# Reshaping a minibinder against a YkgJ family protein

The target was a YkgJ family cysteine cluster protein from Chloroflexota.

Target sequence: MGYIKDGLTPEAASSICIDRCRAQCCRGPLLLSLSEEEKLTFDRKANDMNRPLRTIPFARSWIVKFEDHQGDCCPMLDMESMKCLIYDDRPIQCKEFPSRPIKGCEISCD

Starting binder sequence: GSLSRSEFVDELRRVMQEALPDDLAEEMLGRLMNAGSSSEFDAFLRRLREKAPSEDAERVINFFRENPDGEEIMREQAYNQHR

Predicted structure:
């Protein structure tokens, strides 16, 4: 699961990410790796929300380049609220974030 | 520089998919996307040489030699996906 420093619940960590970090992990030119199942979920959600989504195959996985999307941000990020539109169905890369203590990340390092 | 970040990523994908079987390519990309330090990048290179035939490993390694900003691009990827 995601690495969260001692003393934080997952719920508290999620609130900090939205309110304090303003979804930094979903903004800027980044790569997101999706399994086949995650790609199908992304396709379905993007279609339901009428949002453009570009994915690129890599081996048996799929890659989303954030810079291929408006604002250089994850296509599932709501730019007004800075919330993930599919938070409960996030791919494993996002659910396991952060995967280790990271300097500058309020929820992972002290 | 010669390649933009997006162009670098596109070329890296092509080189890795051409040089490596699918399972290894997926493992190596995962390692590279999480290589937040020079030590972890060096570990990526060592793993690549260990797991792939010498010829195939050298194709990927030479790509990074030809694109010297590439290590820093991948370090920024690892750092930024965890900010």
């Amino acid at each position: 699961m995601g690495y969260i420093k001692d003393g934080l619940t997952p719920e508290a960590a999620s609130s900090i990410c939205i309110d304090r970090c303003r979804a930094q992990c979903c903004r800027g030119p980044l790569l997101l790796s999706l399994s086949e199942e995650e790609k199908l979920t992304f396709d379905r959600k993007a279609n339901d929300m009428n949002r453009p989504l570009r994915t690129i195959p890599f081996a048996r996985s799929w890659i989303v380049k954030f810079e291929d999307h408006q604002g250089d941000c994850c296509p599932m990020l709501d730019m007004e609220s800075m919330k993930c539109l599919i938070y409960d169905d996030r791919p494993i890369q996002c659910k396991e974030f952060p995967s280790r203590p990271i300097k500058g990340c309020e929820i992972s390092c002290d | 520089g010669s390649l933009s970040r997006s162009e670098f990523v596109d070329e890296l994908r092509r080189v890795m998919q051409e040089a490596l079987p699918d399972d290894l390519a997926e493992e190596m990309l995962g390692r590279l996307m999480n290589a937040g330090s020079s030590s972890e990048f060096d570990a990526f290179l060592r793993r690549l040489r260990e797991k792939a035939p010498s010829e195939d490993a050298e194709r990927v390694i030479n790509f990074f030699r030809e694109n010297p900003d590439g290590e820093e691009i991948m370090r920024e990827q690892a750092y930024n996906q965890h900010r």

All structures and binding effects described here came from computation, not from measurement.

## The charged side chains

Round 1 made Asp10Tyr in the binder's first helix, and owing to this substitution the complex was predicted to weaken. Asp10 had formed a salt bridge with target Lys65, which a neutral, bulky tyrosine cannot do. No reliable bound arrangement emerged for the variant.

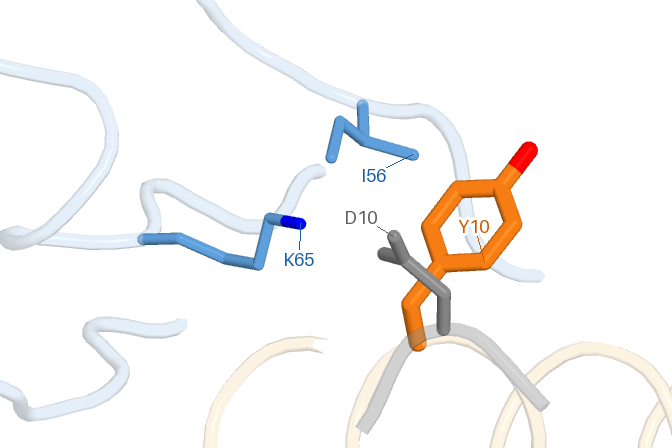
Asp10Tyr laid onto the earlier pose by target Ile56 and Lys65, with the old side chain gray, the new one orange and target residues blue. Here and below, any dashes link polar atoms that lie close in one sampled model; the description keeps to bonds found in a majority of the models.

In round 2, the Ala35Val/Glu40Asp form of the binder was predicted to grip the target about as tightly as the start. Loop position 35 made no steady target contact with either side chain, and Asp40 in the third helix preserved the salt bridge to target Arg100. A few contacts changed elsewhere, and the pair was not kept.

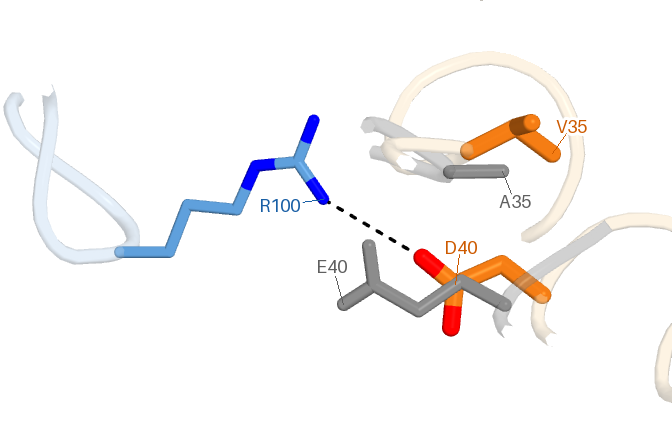
Ala35Val/Glu40Asp, shown with target Arg100.

Predicted affinity after Asp22Phe, in round 3, stood below that of the starting design. Asp22, in the binder's second helix, had rested against target Ala59. The variant could not be placed with confidence, perhaps because this spot suits a small acid better than a large side chain.

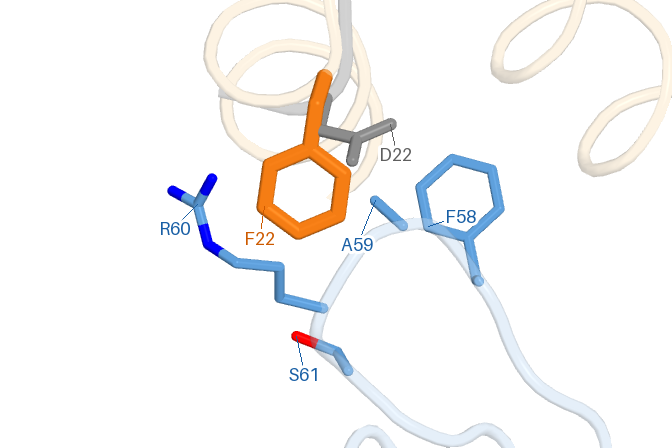
Asp22Phe laid onto the earlier pose, with target Phe58, Ala59, Arg60 and Ser61.

Round 4 combined Asp10Tyr/Tyr79Met, and the modelled interaction was undermined. The acid that paired with target Lys65 was gone again, and the pose was uncertain. Binder Tyr79, in the fifth helix, had made no steady target contact, and replacing it did not rescue Asp10Tyr.

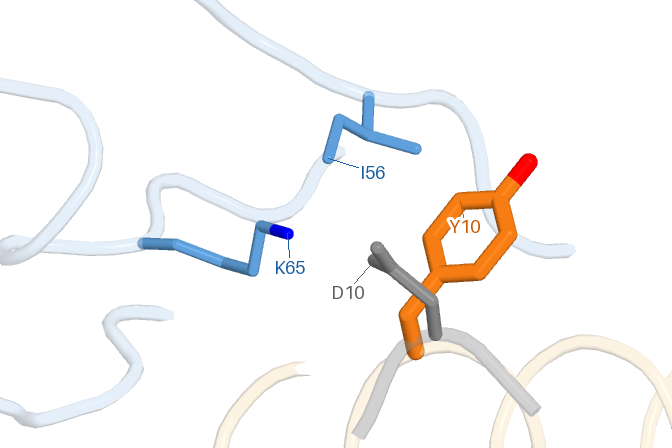
The Asp10Tyr substitution of round 4 laid onto the earlier pose, near target Ile56 and Lys65.

## The first two helices, facing target Pro29 and Phe58

Owing to Arg5His in round 5, the predicted complex strengthened. In the binder's first helix, Arg5 had lain against target Pro29, hydrogen-bonded to its backbone and formed a salt bridge with target Glu67. His5 kept both Pro29 contacts, traded the salt bridge for a hydrogen bond, and added packing against target Leu30 and Glu67. A compact polar ring may fit here more snugly than a long, flexible chain.

Elsewhere, binder Met33 and Tyr79 gained contact with target Ser33 and Arg100 respectively, while binder Gln77 lost touch with target Leu30. Arg5His was carried forward.

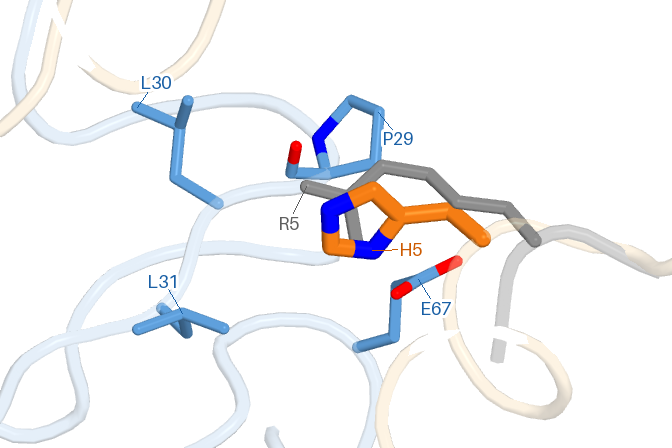
Arg5His among target Pro29, Leu30, Leu31 and Glu67.

The Ala25Leu form, in round 6, was expected to grip far less tightly than the best design so far. Ala25, in the binder's second helix, had sat directly against target Phe58. No dependable pose was found with leucine, suggesting little spare room beside that ring.

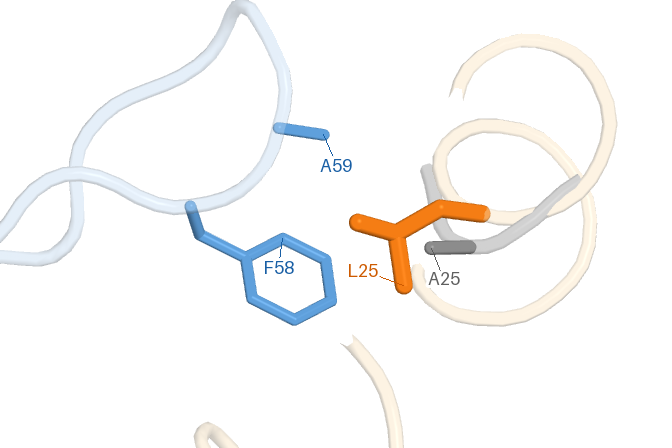
Ala25Leu laid onto the earlier pose, beside target Phe58 and Ala59.

Computed affinity after Gln17Arg/Glu40Met, in round 7, stood far below that of the best design so far. Gln17, in the binder's first helix, had touched target Phe58 and hydrogen-bonded to the backbone of Ala59, while binder Glu40 had paired with target Arg100. Methionine cannot form that salt bridge, and arginine might not reproduce the hydrogen bond. The pose was unresolved, and the two effects could not be separated.

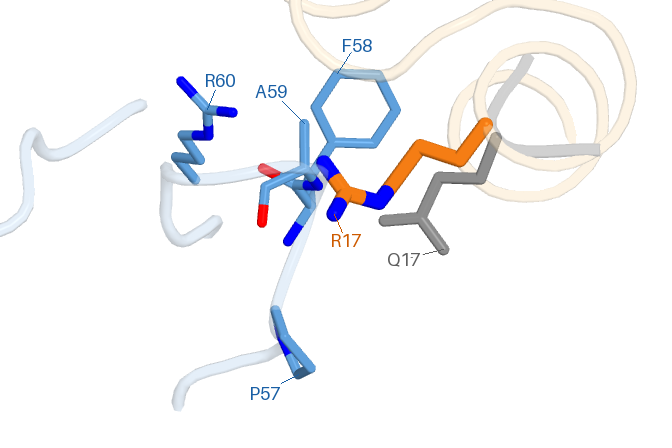
Gln17Arg laid onto the earlier pose, with target Pro57, Phe58, Ala59 and Arg60.

Due to His5Lys in round 8, the predicted interaction was undermined. Lysine touched only target Leu30, giving up the histidine's hydrogen bonds and packing with Pro29 and Glu67. Some contacts formed elsewhere, but binder Leu29 parted from target Ile63. As in round 5, the ring's shape and hydrogen bonding appeared to count for more than a positive charge.

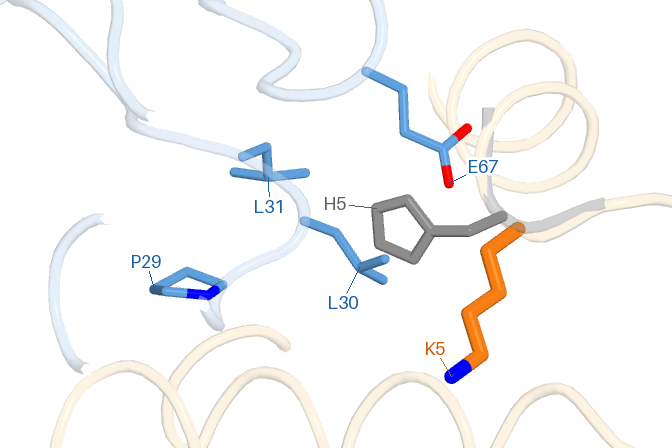
His5Lys with target Pro29, Leu30, Leu31 and Glu67.

Round 9 tried Ala25Trp, and the modelled complex weakened sharply. The largest side chain replaced a methyl group that had nestled against target Phe58, and the binder found no convincing placement. Together with the leucine result, this pointed to a tight size limit.

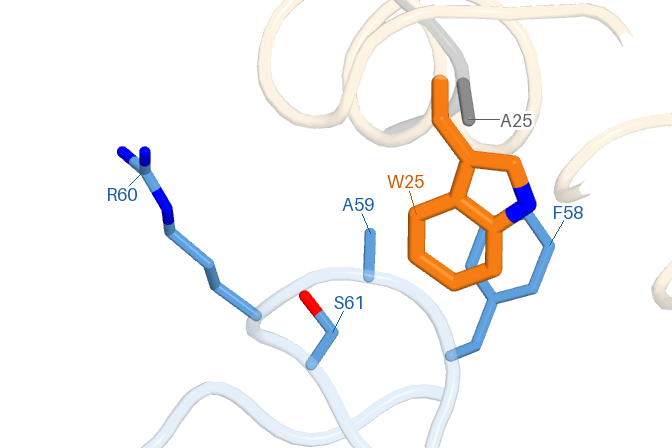
Ala25Trp laid onto the earlier pose, against target Phe58, Ala59, Arg60 and Ser61.

The Glu26Ala/Leu29Gly form of round 10 was predicted to hold the target much less tightly. In the binder's second helix, Glu26 had lain against target Ala59 and Arg60 and hydrogen-bonded to Arg60 and Ser61, while Leu29 had covered target Phe58 and Ile63. The pair removed both polar and hydrophobic anchors, and glycine may also have loosened the helix. The pose became uncertain, and neither substitution could be blamed alone.

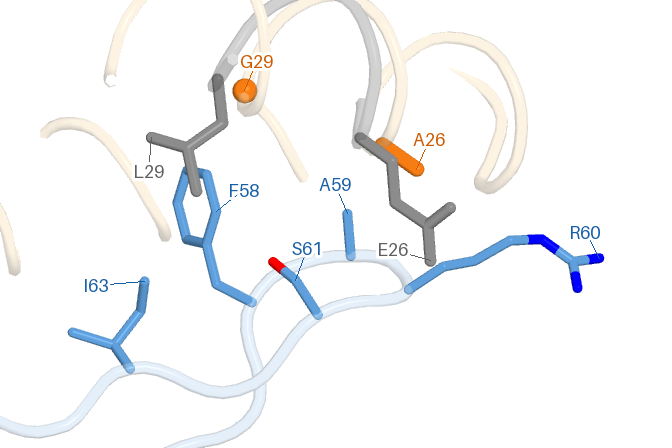
Glu26Ala/Leu29Gly facing target Phe58, Ala59, Arg60, Ser61 and Ile63.

## The third helix and the chain's end

Expected affinity after Glu40Trp, in round 11, stood far below that of the best design so far. Tryptophan forfeited the salt bridge to target Arg100 and made no steady contact in return. Despite some new packing elsewhere, hydrogen bonds from binder Asn34 to target Arg100 and from binder His5 to target Glu67 also disappeared. Since aspartate had been tolerated, negative charge was probably the useful feature at position 40.

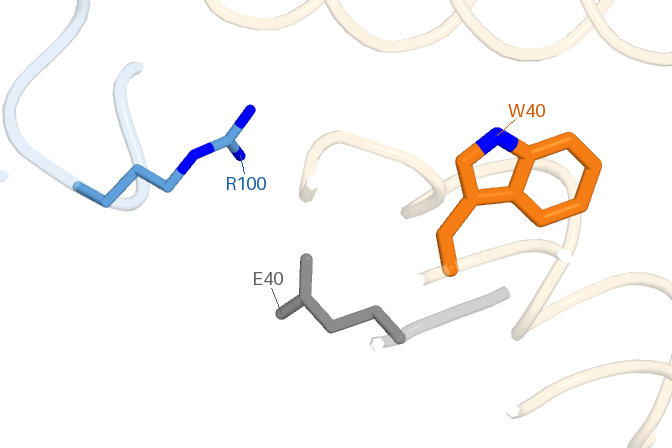
Glu40Trp beside target Arg100.

Due to Arg83Leu in round 12, the computed interaction was reinforced. The binder's terminal arginine had only grazed target Cys25, and leucine had no steady target partner, so the contacts did not explain the gain. Arg83Leu joined Arg5His in the best design so far.

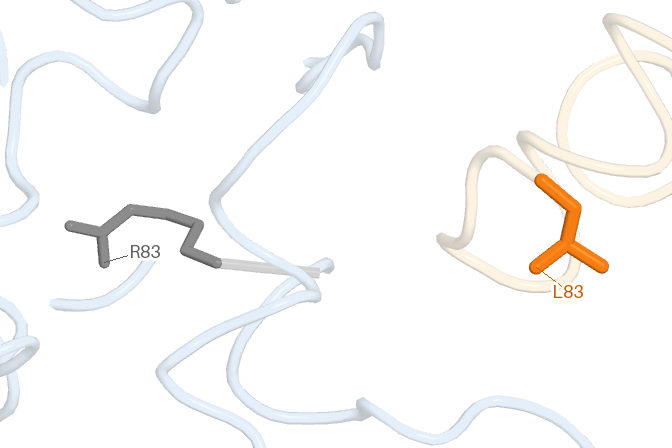
Arg83Leu with the old binder laid onto the new pose and no target residue near enough to draw.

## The surface around target Leu31 and Phe58

Owing to Arg13Gln/Asp22Arg in round 13, the complex was predicted to weaken greatly. Arg13, in the binder's first helix, had lain across target Ile56 and Phe58 and hydrogen-bonded to the backbone of Pro57, and binder Asp22 had touched target Ala59. The variant had no trustworthy pose. Glutamine may have covered the hydrophobic patch poorly, or the new arginine may have been repelled by target Arg60.

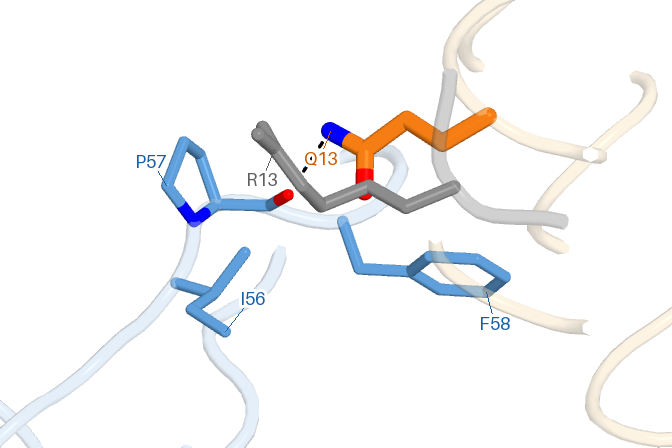
Arg13Gln with target Ile56, Pro57 and Phe58.

In round 14, the Val9Phe/Gln77Tyr form had a far looser predicted grip. Val9 in the binder's first helix and Gln77 in its fifth had both pressed against target Leu31. The valine also touched target Lys65, and the glutamine hydrogen-bonded to the Leu31 backbone. No clear pose emerged, and either new aromatic ring could have crowded this shared site.

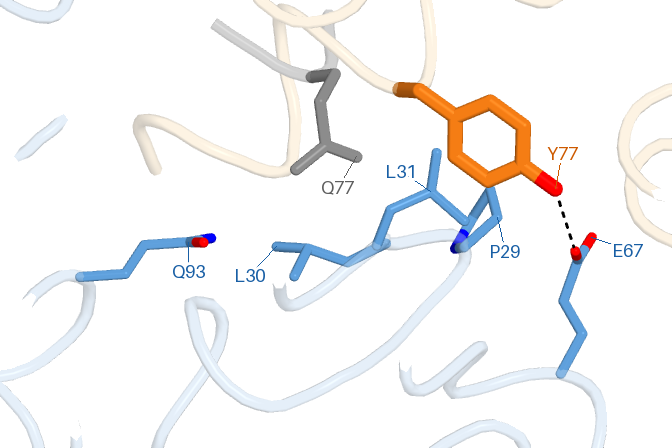
Gln77Tyr among target Pro29, Leu30, Leu31, Glu67 and Gln93.

Modelled affinity after His5Lys/Glu26Val, in round 15, fell far below that of the best design so far. Binder Lys5 retained only packing against target Pro29. Val26 merely brushed the target stretch from Phe58 to Ser61, where glutamate had supplied hydrogen bonds and, in this design, a salt bridge to Arg60. His5Lys alone had cost less in an earlier background, suggesting that Glu26Val added to the damage.

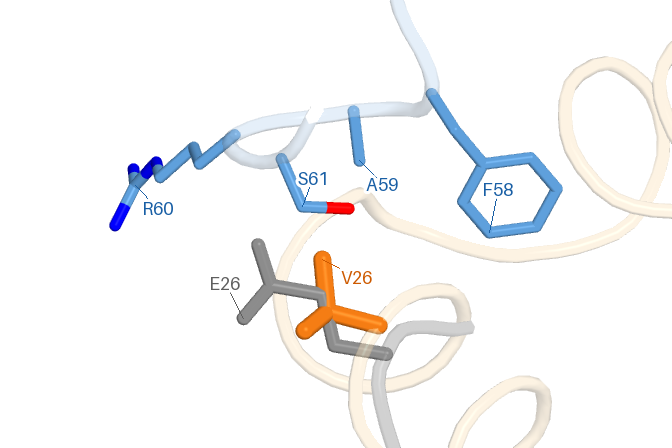
Glu26Val facing target Phe58, Ala59, Arg60 and Ser61.

Due to Glu26Asp in round 16, the predicted interaction was severely undermined. Aspartate kept the charge but was one methylene shorter, and the binder could no longer be positioned reliably. Charge alone thus seemed insufficient: position 26 probably needed glutamate's length to reach the backbone of target Arg60 and Ser61 and the serine's hydroxyl.

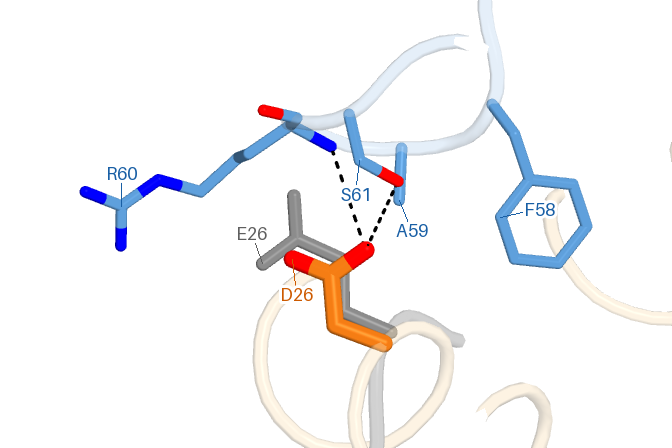
Glu26Asp with target Phe58, Ala59, Arg60 and Ser61.

Round 17 introduced Leu29Tyr, and the computed complex became much weaker. The binder's leucine had spanned target Phe58 and Ile63, whereas tyrosine met only Phe58. The pose shifted, and binder His5 lost its contacts with target Pro29 and its hydrogen bond to Glu67. Extra bulk in one helix apparently dislodged an anchor in another.

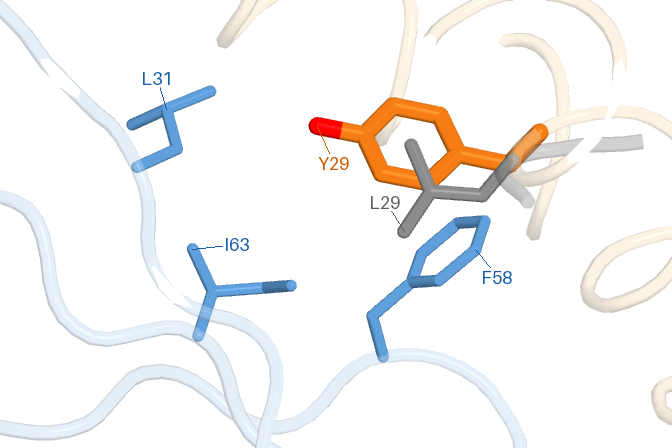
Leu29Tyr near target Leu31, Phe58 and Ile63.

## The first helix and the tail loop

The Arg13Leu/Gln81Phe form, in round 18, was predicted to grip the target more tightly. Binder Leu13 gave up the hydrogen bond to target Pro57 but packed against Ile63 as well as Ile56 and Phe58, a hydrophobic patch suited to leucine. In the binder's tail loop, Gln81 had only skimmed the surface, whereas Phe81 settled against target Gln24, Ile102, Gly104 and Cys105.

Binder Ser6, Asn80 and His82 gained hydrogen bonds to target Lys65, Gln93 and Gln24 respectively, although binder Glu26 lost its bond to the target's Ser61 backbone. Better burial of nonpolar surface at either substituted site could have explained the gain. Neither was tested alone, and both were carried forward.

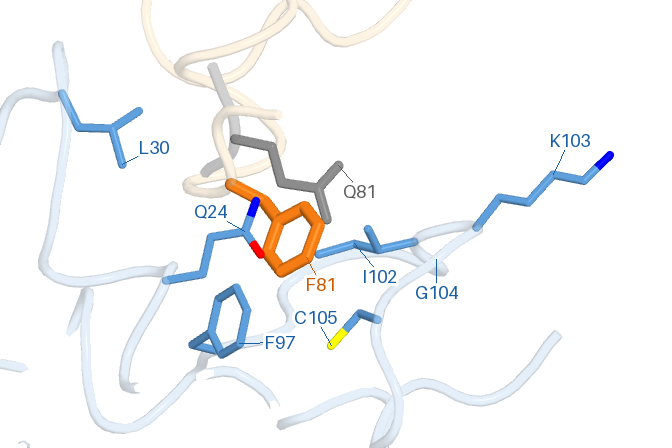
Gln81Phe among target Gln24, Leu30, Phe97, Ile102, Lys103, Gly104 and Cys105.

Predicted affinity after Leu83Val, in round 19, stood about level with that of the best design so far. Both side chains made only glancing contact with target Gln24, so the smaller one changed little. Leucine was retained.

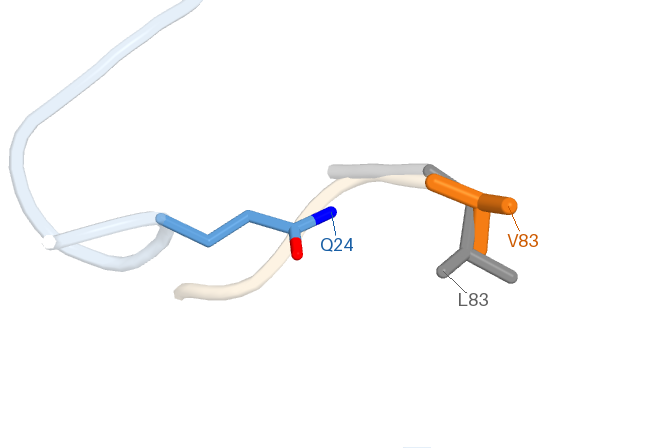
Leu83Val beside target Gln24.

## The interface as a whole

The best design overall carried Arg5His/Arg13Leu/Gln81Phe/Arg83Leu. It was predicted to bind far better than the start, and its interface was modelled with confidence.

Final binder sequence: GSLSHSEFVDELLRVMQEALPDDLAEEMLGRLMNAGSSSEFDAFLRRLREKAPSEDAERVINFFRENPDGEEIMREQAYNFHL

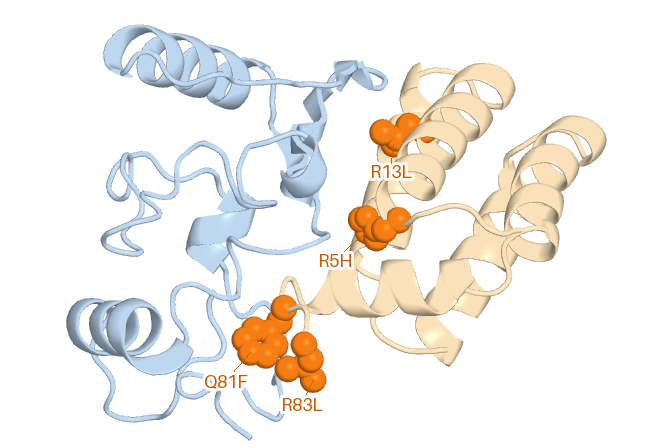
The whole final complex, with the target pale blue, the binder pale orange and side chains that differ from the start as orange spheres.

The predictions favored a closely fitted hydrophobic face over target Ile56, Phe58 and Ile63, made from binder Leu13, Met16, a small Ala25 and Leu29. Around it, they favored a full-length glutamate at binder position 26 for target Arg60 and Ser61, histidine at 5 for target Pro29 and Glu67, and acids at 10 and 40 for target Lys65 and Arg100. The best design also kept Gln17 and Asp22 by target Ala59 and Val9 and Gln77 on target Leu31, and placed Phe81 by target Ile102, though that ring's benefit was seen only together with Leu13. At position 83, leucine was preferred to arginine for no evident structural reason, and valine served about equally well.

The changes to avoid, on these predictions, were added bulk at binder positions 22, 25 and 29, aromatic rings at 9 and 77 together, a shorter side chain at 26, and loss of the negative charge at 10 or 40.